# Nanobody substitutions against a pseudouridine synthase

A lone histidine sits among isoleucines, tyrosines and arginines at the binding site of the target, a pseudouridine synthase from Gammaproteobacteria. All structures and binding outcomes here come from computation, not measurement.

Target sequence: VYRIYDLVTYGNIIAGGTIDEPIKRHPVDRVKMAILPGGRDAVTHYNVKERFRDFTRVQAQLETGRTHQIRVHFSYIGHGLVGDQVYMNRVRFPAGASELLIETLRGFKRQALHAAK

Starting nanobody: QVQLVESGGGLVQAGGSLRLSCAASERTVSNYPMGWFRQAPGKEREFVAAIQAYNGNTDYADSVKGRFTISRDNNKNTISLQMNSLKPEDTAVYYCAAEARTRYGGGYDSIAHWGQGTQVTVSS

In silico complex, binder last:
Amino acid sequence: VYRIYDLVTYGNIIAGGTIDEPIKRHPVDRVKMAILPGGRDAVTHYNVKERFRDFTRVQAQLETGRTHQIRVHFSYIGHGLVGDQVYMNRVRFPAGASELLIETLRGFKRQALHAAK
Amino acid sequence: QVQLVESGGGLVQAGGSLRLSCAASERTVSNYPMGWFRQAPGKEREFVAAIQAYNGNTDYADSVKGRFTISRDNNKNTISLQMNSLKPEDTAVYYCAAEARTRYGGGYDSIAHWGQGTQVTVSS
């Protein structure tokens, strides 16, 4: 059994899938990991568990356990984790979001990431 | 750019069957996650069925499991929804959707594309 996580992402994910992209330390931003050729194997499977207007609850099954793997992989496919302040290269806030809502979302100190087993 | 056109909707008696089809404008059927959603009057759009890119694995809402089957035809560049044992509760506008991913900032921007919808009405 792979290590399994429940998480919440920004945006709508239509269907589950697999993210099979290698991960290594970001060449410019030392606090980040990146998907780049020559990185270490990293494979994340995921299924959609619940769909909300502007968010998706996802169950991820990790074949590998690379540093920041879930965060990097989901950011890579455009569905970054709610509360992730490191890999928010592009955050899609709900249309008409108030400044208070946006600041609340940016103020999360922990990613919406929870080990399920 | 992905364009999606649904067809096959109509009026059917309870217990009957319909087959919906969704034509894609590009070679998108195997390359993008795709699915069917529906919206009844006065309700939020809800998930019906999805099919994963490449491997073709499927997922269904609990309310339609065992009655509906999503499939794809790469030769025709279509996905379909076979709807059996239809109930009045299945009455809705059915939408085809695809998730296109466009490169952005060292990764992807994910954008959902929707068809215009096709009406399914199930009479008792």

Numbering is sequential along each chain, not by an antibody scheme. Every substitution is in the nanobody, and each variant is compared with the working design, initially the starting sequence.

1. Is it true that A50->Y + I51->T + G105->D + Y108->F would leave binding unaffected? Result: No, predicted binding drops sharply. In the working design, A50 in CDR2 rests against target A15, while Y108 in CDR3 lies against target Y76 and I77. The variant cannot be placed reliably. Tyrosine may be too large for position 50, but no substitution can be blamed individually.

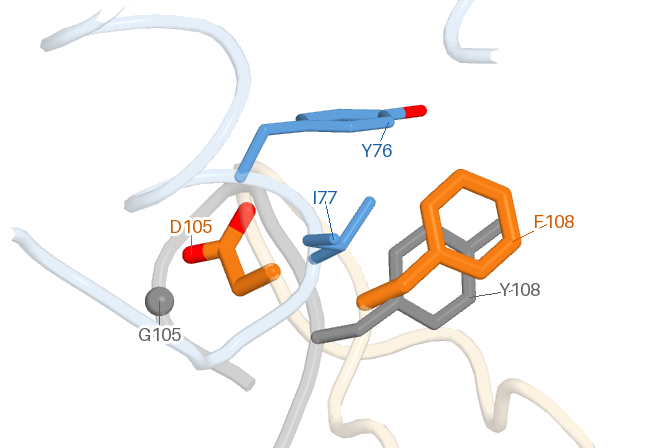
Y108->F and G105->D with target Y76 and I77, showing old side chains in gray, new ones in orange and target residues in blue. The close-ups each come from a single predicted structure, whose polar contacts are dashed; some don't hold up in repeat predictions, and the text doesn't count them.

2. How is binding affected by I111->T? Result: Positively, by prediction, and the substitution joins the working design. This CDR3 residue becomes smaller and more polar, but neither version touches the target steadily, so contacts do not explain the gain.

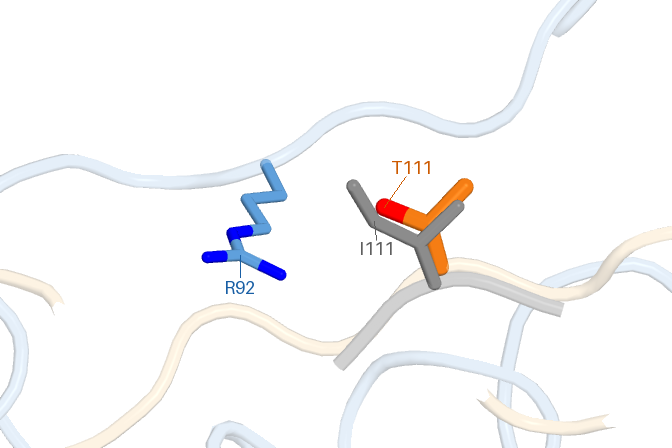
I111->T with target R92.

3. If we swap in S110->Y, does the binder hold onto the target any differently? Result: Yes, its predicted hold is far weaker. S110 in CDR3 sits against target H79 and hydrogen-bonds to it, whereas the variant finds no dependable binding position. Tyrosine keeps a hydroxyl, but its ring probably needs more room than is available.

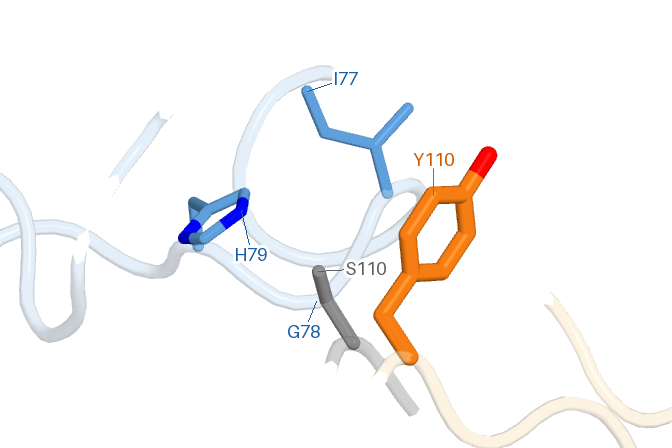
S110->Y, overlaid on the earlier design's pose, with target I77, G78 and H79.

4. Would A112->I be a gain or a loss for binding? Result: A predicted gain, and it is kept. Alanine at this CDR3 position only grazes target I14, while isoleucine nestles against both N12 and I14. The added nonpolar contact plausibly outweighs the loss of packing between binder E99 and target H79.

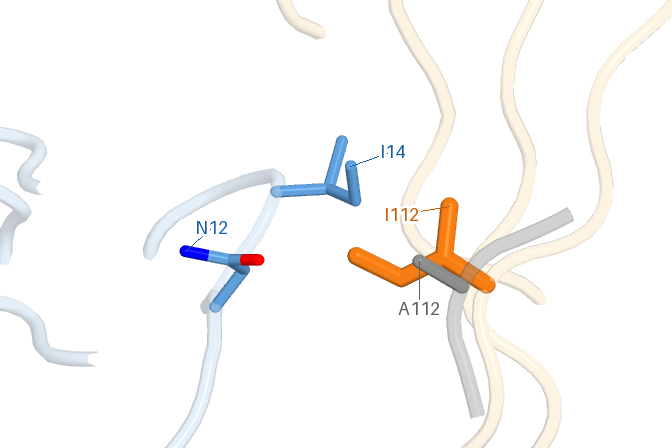
A112->I with target N12 and I14.

5. Would N31->S + A100->V + G106->D + D109->E leave binding unaffected? Result: No, predicted binding rises, and all four are carried forward. In CDR3, G106 merely brushes target Y76, whereas D106 forms a salt bridge with target R90. Either acid at 109 pairs with target R92, and positions 31 and 100 make no lasting contact before or after. The new charge pair could help, but this variant does not isolate it.

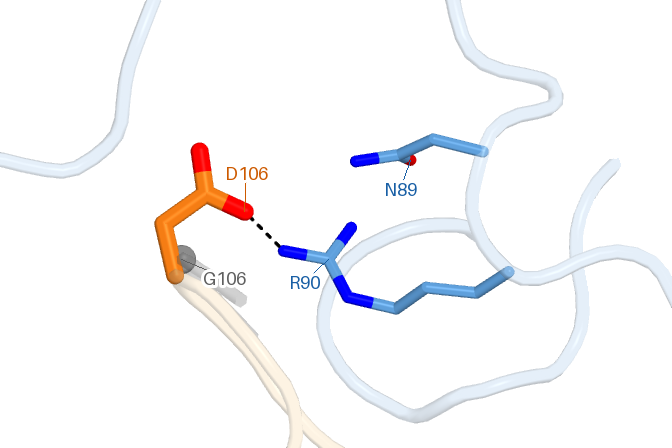
G106->D with target N89 and R90.

6. How is binding affected by E109->Y? Result: Hardly at all in the prediction, so E109 stays. The salt bridge with target R92 gives way to packing against the same arginine. Aromatic rings can lie favorably along arginine, which may compensate for the lost charge pair.

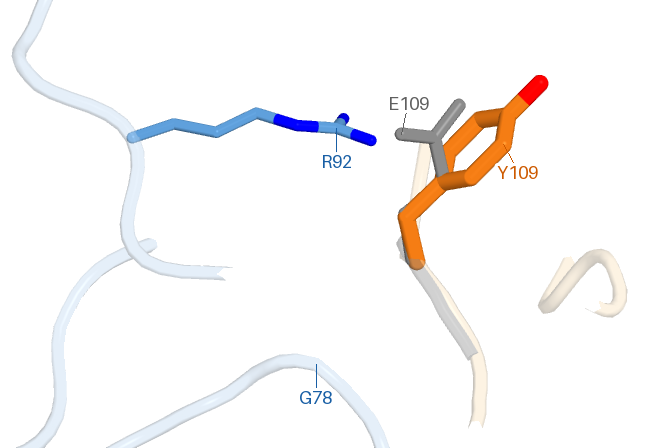
E109->Y with target G78 and R92.

7. With I112->A swapped in, does the binder hold on any differently? Result: Yes, its modelled grip weakens, so I112 stays. Packing against target N12 and I14 shrinks to a glancing touch on I14, and binder A50 also loses its packing on I14. This reversal supports the value of a larger nonpolar side chain here.

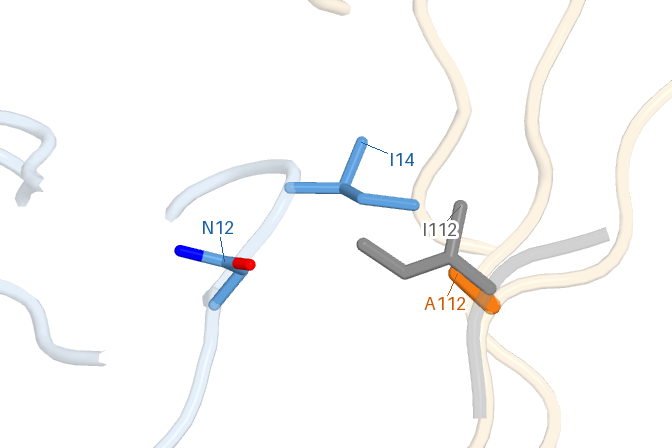
I112->A with target N12 and I14.

8. Would M34->I + Q52->L + Y108->R + E109->S be a gain or a loss? Result: A large predicted loss. Beforehand, M34 in CDR1 skims target I14, Q52 in CDR2 meets target A15 and G16, Y108 lies on target Y76 and I77, and E109 pairs with target R92. Afterward, no reliable complex emerges. Adding positive charge and removing an acid may be unfavorable near the target's arginines, though the effects cannot be separated.

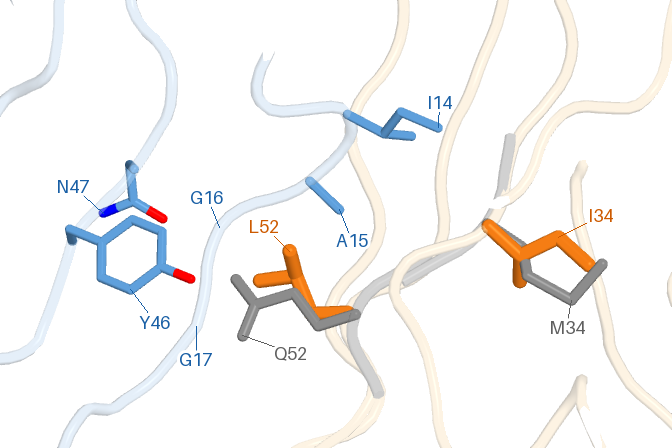
Q52->L and M34->I, overlaid on the earlier design's pose, with target I14 through G17, Y46 and N47.

9. Is it true that D106->S would leave binding unaffected? Result: Yes, predicted binding is essentially unchanged, and D106 remains. Serine gives up the salt bridge with target R90 and only brushes target Y76. The bridge therefore seems dispensable, perhaps because water competes for both charges.

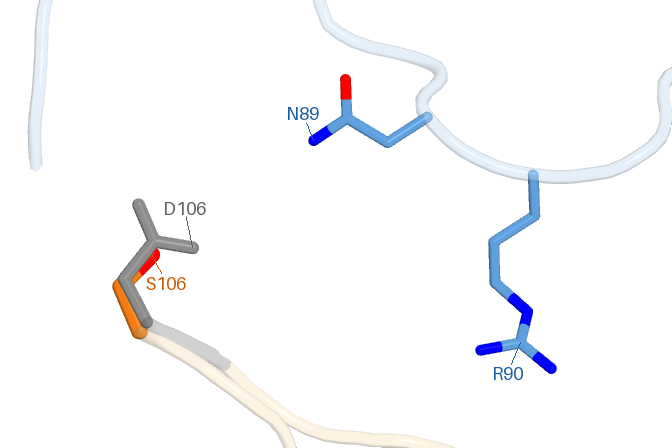
D106->S with target N89 and R90.

10. How is binding affected by Q52->L alone? Result: Negatively, as computed. Leucine retains glutamine's contacts with target A15 and G16 and adds G17, so touching more residues is not enough. A polar amide may suit this glycine-rich stretch, with its accessible backbone, better than a branched hydrocarbon does.

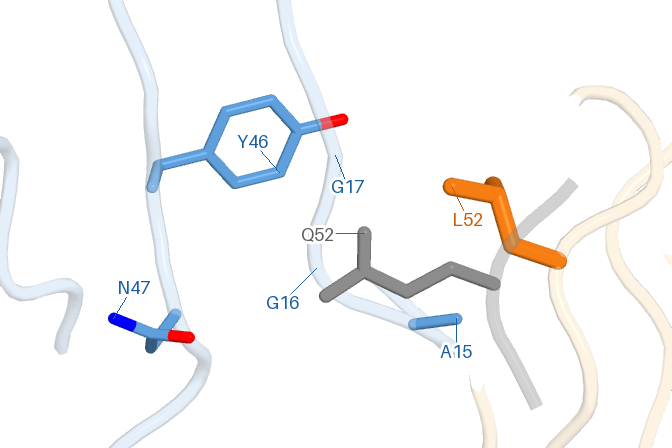
Q52->L with target A15, G16, G17, Y46 and N47.

11. If we swap in G35->L + G107->L + Y108->H + T111->Y, does the hold change? Result: Yes, it is predicted to weaken greatly. G35, G107 and T111 lie just within reach of the target, near its I14, its Y76 and R90, and its R92, respectively. Enlarging all three while changing the ring that meets target Y76 and I77 leaves no convincing bound arrangement. Crowding is plausible, but its source is unresolved.

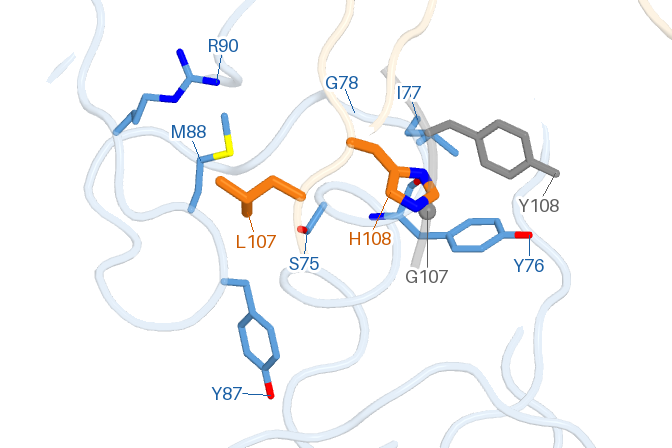
Y108->H and G107->L with target residues including Y76, I77, G78 and R90.

12. Would G107->D be a gain or a loss? Result: A heavy predicted loss. Glycine's faint contacts with target Y76 and R90 disappear. Neighboring binder Y108 loses its backbone hydrogen bonds with target Y76 and G78 and its packing on I77, although binder E99 regains packing against target H79. Glycine probably permits a CDR3 bend that positions Y108.

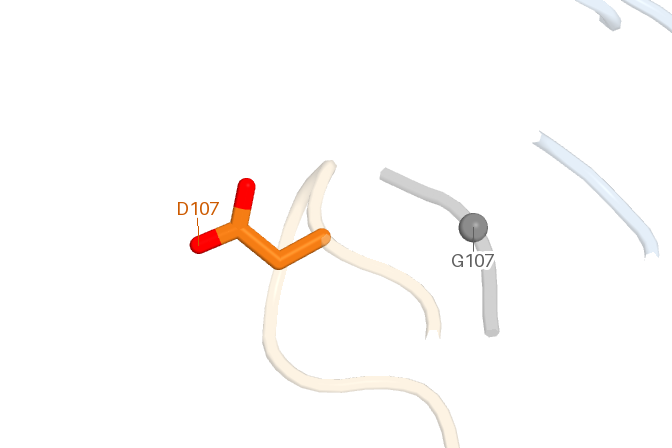
G107->D, with the old binder overlaid on the new pose and no target residue close enough to draw.

13. Would A50->I + Y104->H + Y108->G + E109->Y leave binding as it is? Result: No, computed binding falls steeply. In the working design, A50 fits against target I14 and A15, the backbone of Y104 hydrogen-bonds to target R90, and Y108 covers target Y76 and I77. The variant's placement is uncertain. Since E109->Y is tolerated alone, suspicion falls on the others, perhaps the missing ring at 108 or added bulk at 50.

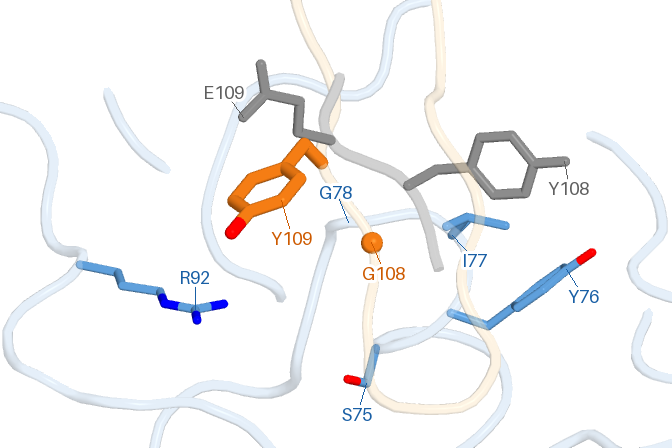
E109->Y and Y108->G with target S75 through G78 and R92.

14. How is binding affected by E99->M? Result: Very negatively, according to the prediction. E99 in CDR3 lies against target I14 and hydrogen-bonds to both its backbone and target H79. Methionine contacts target I13 and I14 but makes neither bond, suggesting that nonpolar packing cannot replace the carboxylate's link between two target loops.

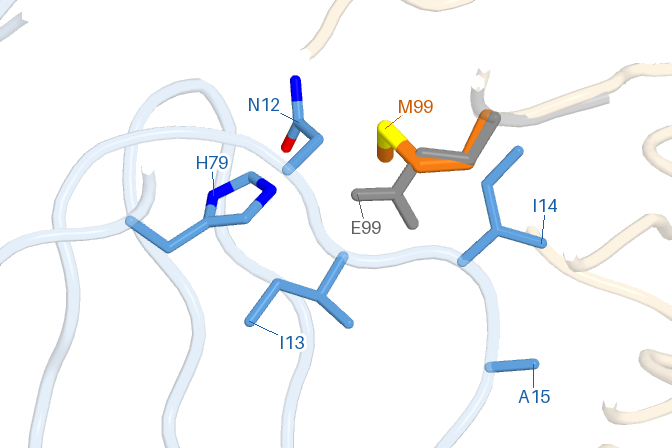
E99->M with target N12 through A15 and H79.

15. If we swap in Y104->W, does the binder hold on any differently? Result: Not really; predicted binding is about the same, and Y104 stays. A backbone hydrogen bond from this CDR3 residue to target R90 is exchanged for packing on that arginine, apparently an even trade.

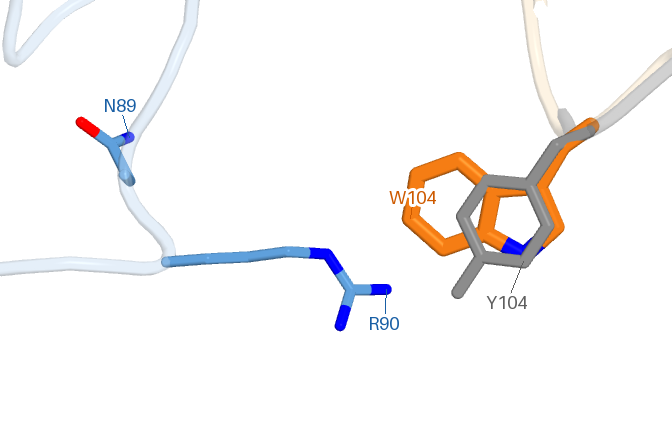
Y104->W with target N89 and R90.

The best design overall is variant 5, which carries N31->S + A100->V + G106->D + D109->E + I111->T + A112->I. It is predicted to bind far better than the start, with a confidently modelled interface.

Final nanobody: QVQLVESGGGLVQAGGSLRLSCAASERTVSSYPMGWFRQAPGKEREFVAAIQAYNGNTDYADSVKGRFTISRDNNKNTISLQMNSLKPEDTAVYYCAAEVRTRYGDGYESTIHWGQGTQVTVSS

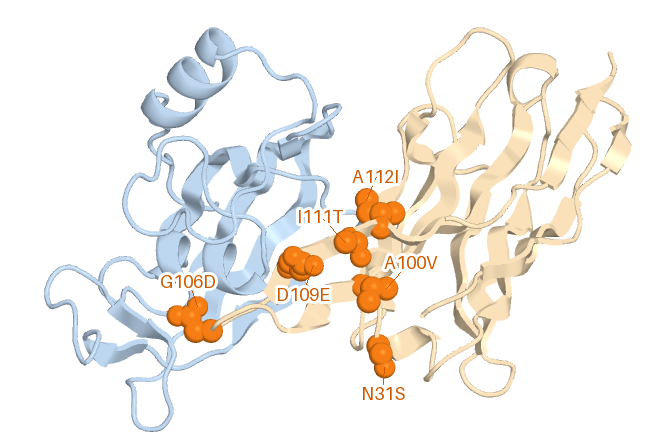
The final complex, with the target pale blue, the binder pale orange and side chains that differ from the start as orange spheres.

Against this target, the predictions favor an interface carried mainly by CDR3: glutamate at 99 linking target I14 and H79, a small serine at 110 beside H79, and isoleucine at 112 against target N12 and I14. They favor glycine at 107, apparently to keep binder Y108 aligned with target Y76 through G78. Every variant replacing Y108 fares much worse, though none changes it alone. Glutamine is preferred to leucine at 52, and threonine to isoleucine at 111.

Binder R101 meets target Y46 and I77, and binder F47 and D59 engage target R51, but these positions are untested. Positions 104, 106 and 109, facing target R90 and R92, tolerate tryptophan, serine and tyrosine, respectively. The predictions argue against bulk at 110 and possibly 50, shrinking 112, aspartate at 107, and trading the hydrogen bonds at 99 for nonpolar contact.